Editing a nanobody against a Sphingomonas PqqD family protein

Target, a PqqD family protein or possibly one domain of it: MPAAMASIRYVRAKELLEAKLGDELVALDVEGGHCFGFNAVAADIWQLLDRPIAFDALHHALTGQYEVDADECRAELRSCLADLEAQGLVRIVSGDG

Starting nanobody (VHH): QVQLVESGGGLVQAGGSLRLSCAASGRTESTVFMGWFRQAPGKEREFVAAIVVSGGITYYADSVKGRFTISRDNAKNTVYLQMNSLKPEDTAVYYCAAFGRLSGVYFVSGDTYWGQGTQVTVSS

Predicted complex (target, then binder):
Amino acid sequence: MPAAMASIRYVRAKELLEAKLGDELVALDVEGGHCFGFNAVAADIWQLLDRPIAFDALHHALTGQYEVDADECRAELRSCLADLEAQGLVRIVSGDG
Amino acid sequence: QVQLVESGGGLVQAGGSLRLSCAASGRTESTVFMGWFRQAPGKEREFVAAIVVSGGITYYADSVKGRFTISRDNAKNTVYLQMNSLKPEDTAVYYCAAFGRLSGVYFVSGDTYWGQGTQVTVSS
Repeated sequence: MPAAMASIRYVRAKELLEAKLGDELVALDVEGGHCFGFNAVAADIWQLLDRPIAFDALHHALTGQYEVDADECRAELRSCLADLEAQGLVRIVSGDG
Repeated sequence: QVQLVESGGGLVQAGGSLRLSCAASGRTESTVFMGWFRQAPGKEREFVAAIVVSGGITYYADSVKGRFTISRDNAKNTVYLQMNSLKPEDTAVYYCAAFGRLSGVYFVSGDTYWGQGTQVTVSS
């Protein structure tokens, strides 16, 4: 499991129309007709997903930007990515592709 | 909790113009985008134009850029679609949409509201 997980990367699966509201982001999926809200941390995660990125790299970037507990950040990042994937906003790619 | 009423559709000859209106009422304070979509018979609904309520940034589908203009009257909470140089392929039911955000911890799907639609028919 860990070795297979190390090669997994996440990337945006859709292009959205974005509007910033302070530190937060609201985004419109014009194909589906759905609107999504991202709090400040989720908006930063969404920006990092512009290109394929591994979980550990996402985690490293967030702990470098925020004063947060590393284990708590890891749990919240997993939850955020799972929610994004369930909504079809993020897809998983594998390998050194 | 948001009601949208479209008006301004009709029959027009190719090359002509129409102006659609969409009046929003109800609890509109969380609305972030308003826009227009259209659906022709036998086709999927497609995006036409959107406007960000705050600041007025606009977006257009490639098929309507330069011909259609979306605008908003903040005082009336009304969005307009000015359609110029109309073509037969613009024939469709046009729907107004309002897209809001919900409060959330890190990620939420926002509310979407649709009008009942207004028919636009462009004859050759």

The site spans target strands carrying L17 to L28 and G33 to F38, the loop residue N39, and a helix bearing S79 to Q87. The nanobody's CDR1 and CDR2 sit on the L17 side, while CDR3 pairs backbones with target C35, G37 and N39 and reaches the helix.

All structures and outcomes here are computed, not measured. Numbering is sequential along each chain rather than by an antibody scheme. Edited residues belong to the nanobody, and their contact partners to the target.

Round 1 makes F107M+G110R in CDR3. F107 rests against target F36, F38, D83, L84, Q87 and L89, and G110 has a backbone hydrogen bond with C35. The pair underperforms the starting design in silico. M107 bonds to the G37 backbone but loses the packing, and R110 gives up the C35 bond and only grazes Q87. Either loss could be responsible.

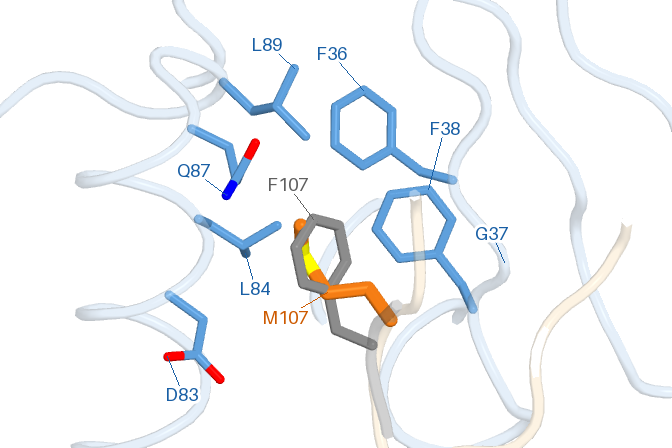
F107M near target F36, F38 and L84, with the old side chain gray, the new one orange and target residues blue. Each close-up shows one of several predicted models, with close polar atoms joined by dashes; the text counts only contacts that most of the models share.

Round 2 tries F99H+Y106F, also in CDR3. F99 lies on target L28, G33 and C35. Y106 pairs backbones with N39, hydrogen-bonds to S79 and D83, and packs against C80 and D83. The edits are expected to reduce affinity. No reliable pose emerges, so any cost of the more polar ring at 99 or the missing hydroxyl at 106 is conjecture.

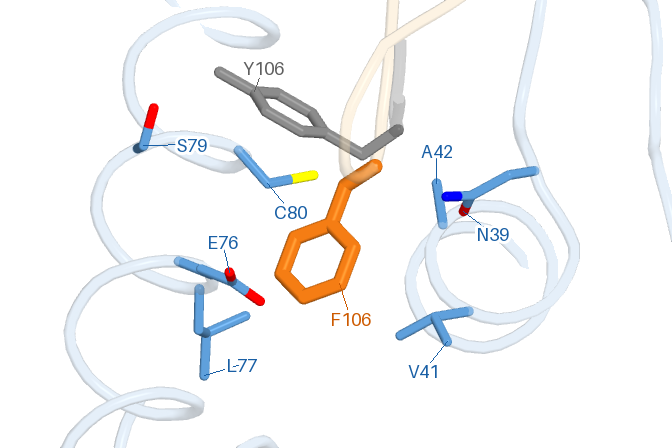
Y106F with target N39, E76, S79 and C80.

Round 3 is R101S alone, at a CDR3 arginine that forms a salt bridge with target E24 and leans on V26. It is predicted to be harmless, about level with the start, which remains the running best. Serine keeps the V26 contact, while nanobody V32 picks up L21 and V108 packs against G37. The salt bridge seems dispensable here, or these gains offset it.

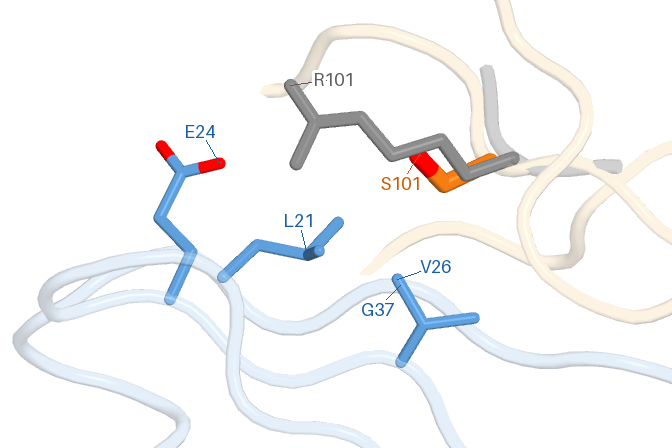
R101S with target L21, E24 and V26.

Round 4 brings F107V+T112S. F107 covers the patch around target F36, F38 and L84, and T112 in CDR3 hydrogen-bonds to the G33 backbone. This variant outperforms the start in silico and becomes the running best. V107 still meets F36, F38 and L84, S112 only brushes G33, and nanobody S109 gains a hydrogen bond to Q87. Valine favors extended backbones and may suit this stretch better than phenylalanine or methionine, though neither edit is tested alone.

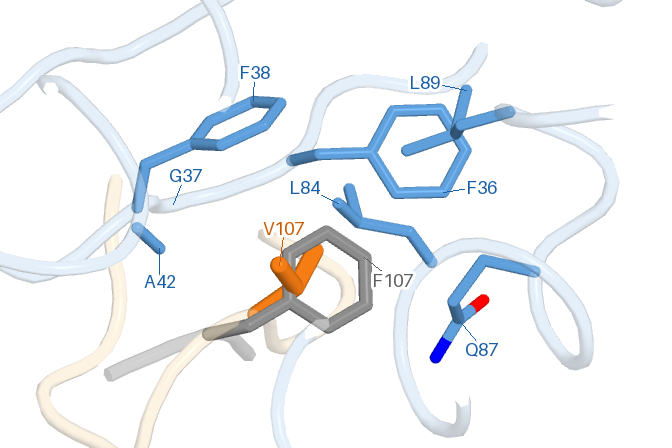
F107V with target F36, F38 and L84.

Round 5 tests V32W+Y106M. V32 in CDR1 touches target V26, while Y106 pairs with N39 and now lies along E76, S79, C80 and D83. The combination is predicted to be very harmful. The complex cannot be placed with confidence. Tryptophan may crowd the strand surface, or methionine may replace the flat ring poorly against the helix.

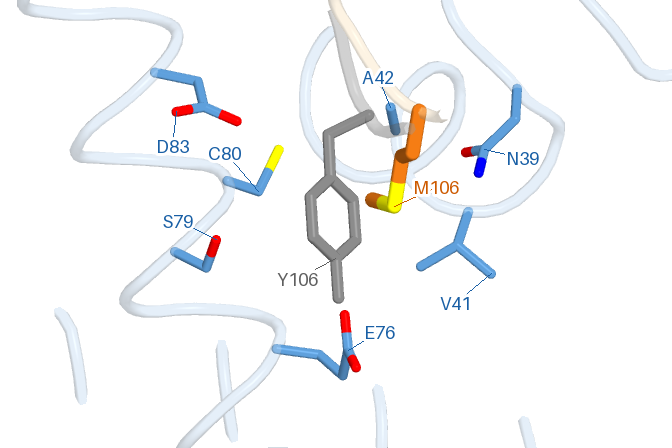
Y106M with target N39, E76, S79, C80 and D83.

In round 6 the edits are F33M+F99L. Nanobody F33, in CDR1, spreads over target L17 to A19 and V26 to L28, and F99 covers L28, G33 and C35. Affinity is expected to fall sharply. There is no dependable pose to inspect. Both replacements are hydrophobic, which suggests that at least one position also needs the shape of a ring.

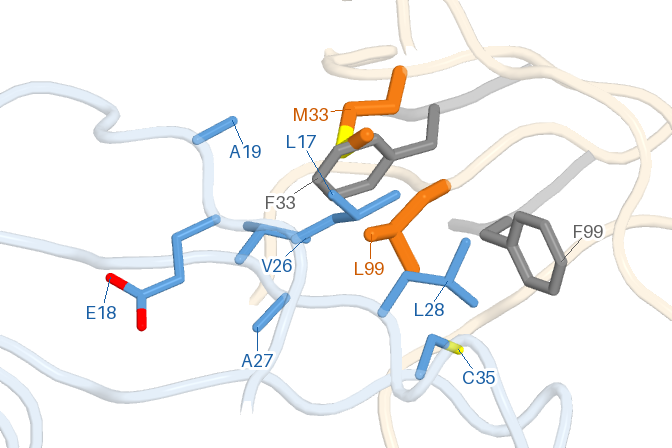
F33M+F99L with target L17, A19, V26, L28 and C35.

Round 7 combines V32W+G104S. V32 sits on target V26, and G104 in CDR3 hardly reaches N39. The variant underperforms the running best in silico by a wide margin. Again the pose is unresolved. Sharing V32W with round 5 casts suspicion on the tryptophan, but each round includes another edit.

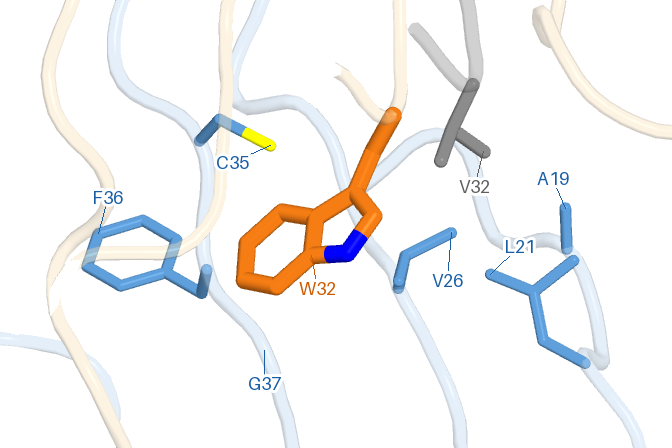
V32W with target A19, L21 and V26.

Round 8 introduces A50W+R101L. A50 in CDR2 lightly touches target L17 and L28, and R101 contacts E24 and V26. The edits are predicted to be strongly harmful. No trustworthy pose results. Since serine was tolerated at 101, crowding by W50 is a plausible cause, although leucine is not cleared.

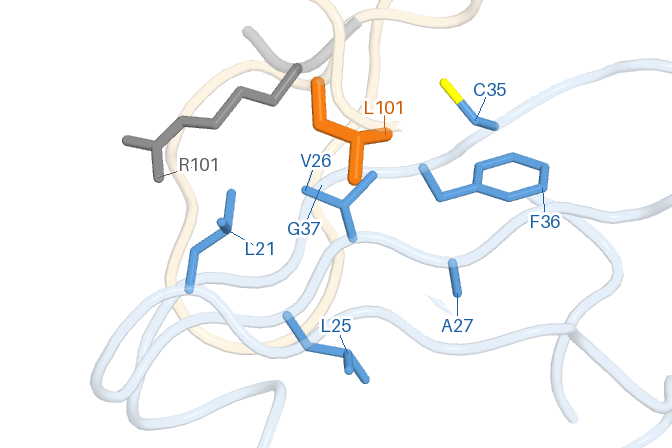
R101L, overlaid on the earlier design's pose, with target L21, V26 and F36.

Round 9 applies G104H+V105K in CDR3. Both old residues skim target N39, and V105 also skims D83. The pair is expected to reduce affinity. H104 finds no stable partner and K105 still only skims N39. Elsewhere, nanobody F33 exchanges L17 and A19 for C35, and R101 leaves V26. Changing this part of the loop may shift the wider interface.

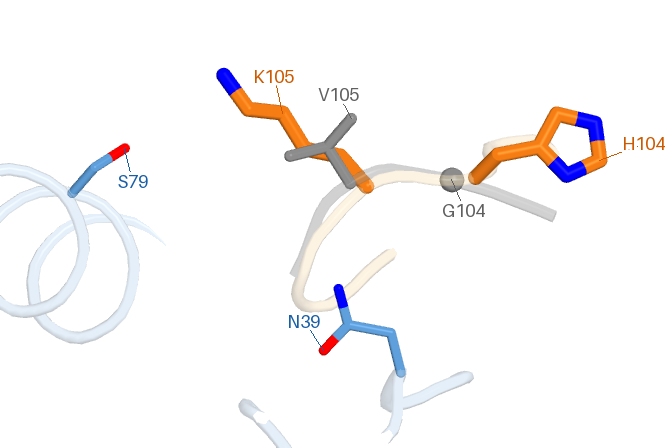
G104H+V105K with target N39 and S79.

Round 10 makes S103R+V105D. S103 in CDR3 has no lasting target contact, and V105 is at the fringe of N39 and D83. The variant far outperforms the running best in silico and replaces it. R103 forms a salt bridge with E24, and D105 hydrogen-bonds to N39. Nanobody Y106 adds packing on V41 and a backbone hydrogen bond to D83. Two loosely engaged positions now have complementary polar partners, which probably anchors the loop, though their shares of the gain are unknown.

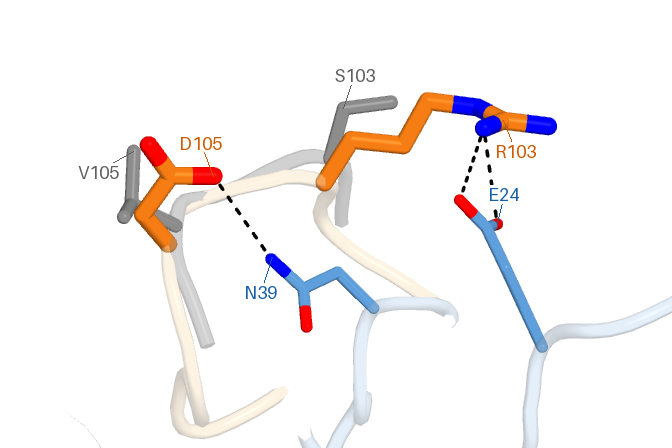
S103R+V105D with target E24 and N39.

Round 11 is the single edit S109P, at a CDR3 serine that hydrogen-bonds to target Q87. It is expected to enhance affinity and is carried forward. P109 packs against Q87 instead, and nanobody V107 gains packing and a backbone hydrogen bond with D83. Proline restricts the backbone and may hold the loop in a shape that fits the helix.

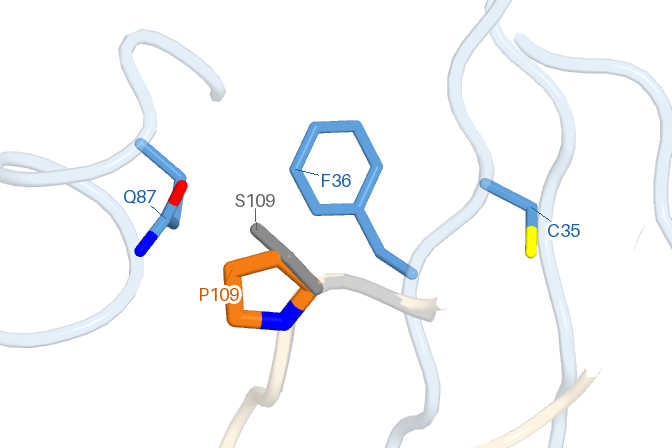
S109P with target C35, F36 and Q87.

Round 12 tries Y59F+G104T. Y59 in CDR2 rests on target L17 and hydrogen-bonds to the E18 backbone, while G104 makes glancing contact with N39. Together they are predicted to be harmful. F59 keeps L17 but lacks the hydroxyl for E18, and T104 has no steady partner. Nanobody F33 loses L17 to A19 and gains C35. The lost bond may matter, but round 9 showed a similar shift, so replacing G104 is also suspect.

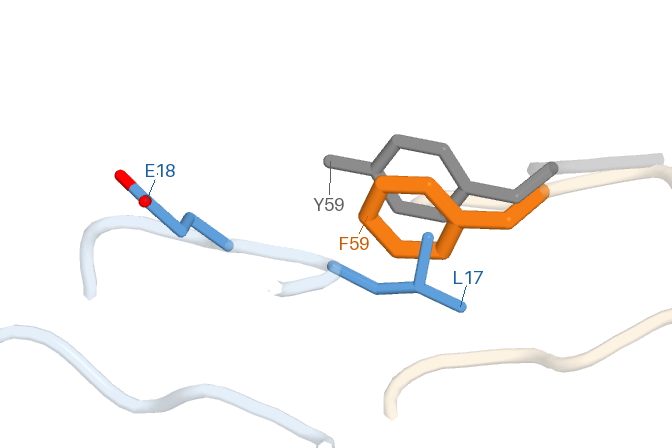
Y59F with target L17 and E18.

Round 13 tests R101P+S112N. R101 contacts target V26 and bridges to E24, and S112 is just within reach of G33. The result underperforms badly in silico. P101 retains only V26, while N112 gains hydrogen bonds to H34 and the G33 backbone. As the salt bridge was expendable in round 3, proline's backbone constraint is a likelier cause than the lost charge.

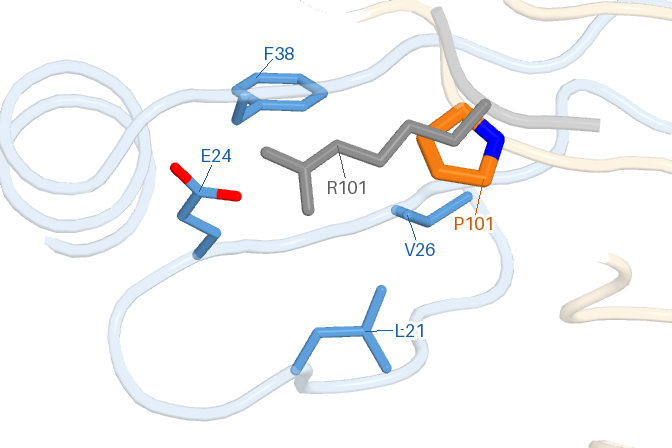
R101P with target L21, E24 and V26.

Round 14 pairs F33L+Y106S. Nanobody F33 spans target L17 to A19 and V26 to L28. Y106 packs against N39, V41, E76, S79 and C80, with hydrogen bonds to N39, E76 and D83. The edits are expected to reduce affinity greatly. L33 reaches only V26, and S106 keeps only the backbone bond with N39. The smaller side chains apparently leave both surfaces poorly covered.

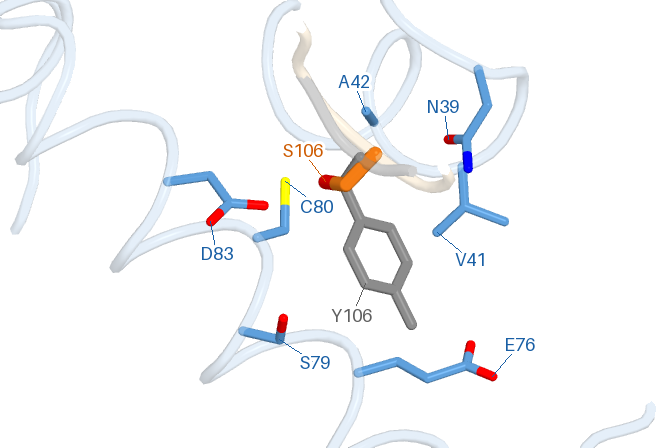
Y106S with target N39, V41, E76, S79 and C80.

Round 15 makes R101P+V108S. R101 engages target E24 and V26, and V108 in CDR3 pairs backbones with G37. This is predicted to be highly harmful. S108 preserves the pairing, but P101 has no stable contact, and nanobody F33 again trades L17 to A19 for C35. The result fits a distortion by proline, although losing valine's strand preference could contribute.

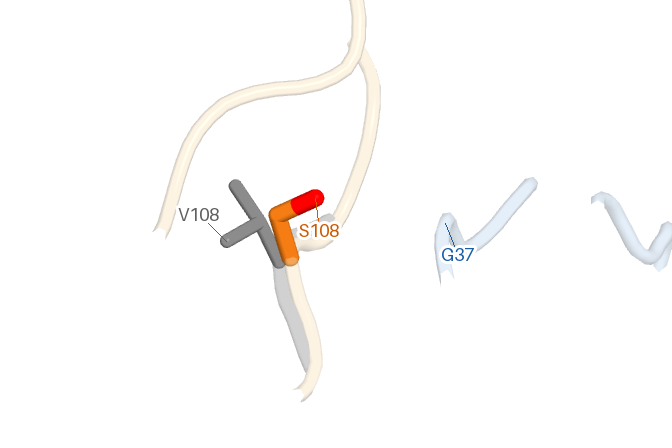
V108S with target G37.

Round 16 is F99Y alone, adding a hydroxyl to the ring that lies on target L28, G33 and C35. It underperforms the running best heavily in silico. Y99 keeps the same partners, while nanobody R101 loses its packing on E24 and D105 its hydrogen bond to N39. The contacts do not readily explain so large a drop. The hydroxyl may be poorly accommodated in a snug, largely nonpolar spot.

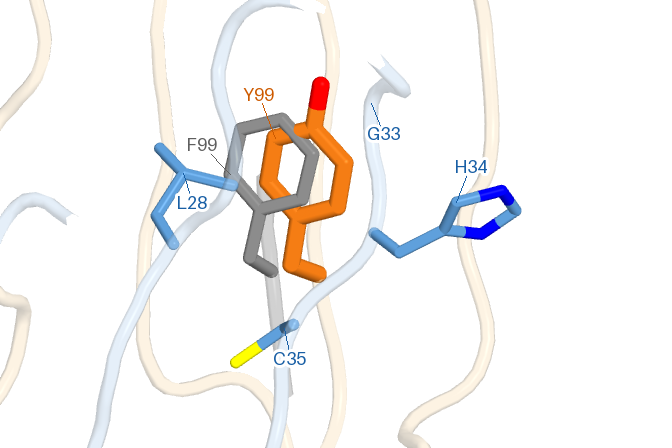
F99Y with target L28, G33, H34 and C35.

Round 17 introduces F33S+D105Y. Nanobody F33 covers the target strands around A19 and V26, and D105 hydrogen-bonds to N39. A large loss of affinity is expected. No convincing pose is found. Losing the ring at 33 fits rounds 6 and 14, but the bulky tyrosine at 105 may share the blame.

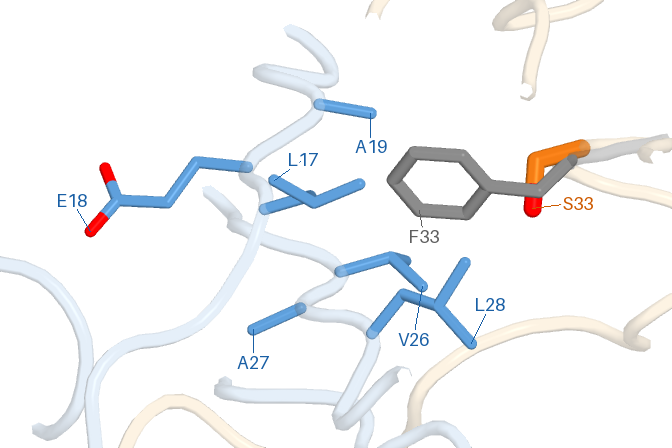
F33S, overlaid on the earlier design's pose, with target L17 to A19 and V26 to L28.

The overall best comes from round 11 and carries S103R+V105D+F107V+S109P+T112S. It far outperforms the start in silico, and its interface is confidently modelled.

Final nanobody: QVQLVESGGGLVQAGGSLRLSCAASGRTESTVFMGWFRQAPGKEREFVAAIVVSGGITYYADSVKGRFTISRDNAKNTVYLQMNSLKPEDTAVYYCAAFGRLRGDYVVPGDSYWGQGTQVTVSS

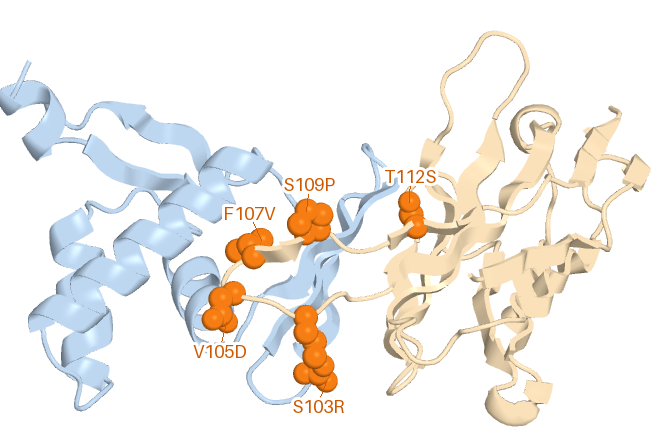
The final complex, with the target pale blue, the nanobody pale orange and side chains that differ from the start as orange spheres.

Against this target, the predictions favor aromatic coverage at nanobody F33, over target L17 to A19 and V26 to L28, at F99, over L28, G33 and C35, and at Y106, against the helix near S79 and C80. The evidence is most direct at 99, where even an added hydroxyl is costly. Y59 is worth keeping for its bond to the E18 backbone.

In CDR3, they favor backbone pairing from positions 106, 108 and 110 to target N39, G37 and C35, with a compact valine at 107 against F38 and L84 and a proline at 109 against Q87. The polar partners they favor are arginine at 103 for target E24 and aspartate at 105 for N39.

They argue against tryptophan at nanobody 32 or 50, proline at 101, replacing G104 or G110, and removing the rings at 33, 99 or 106. These warnings come from paired edits, so the cost of each change alone is uncertain.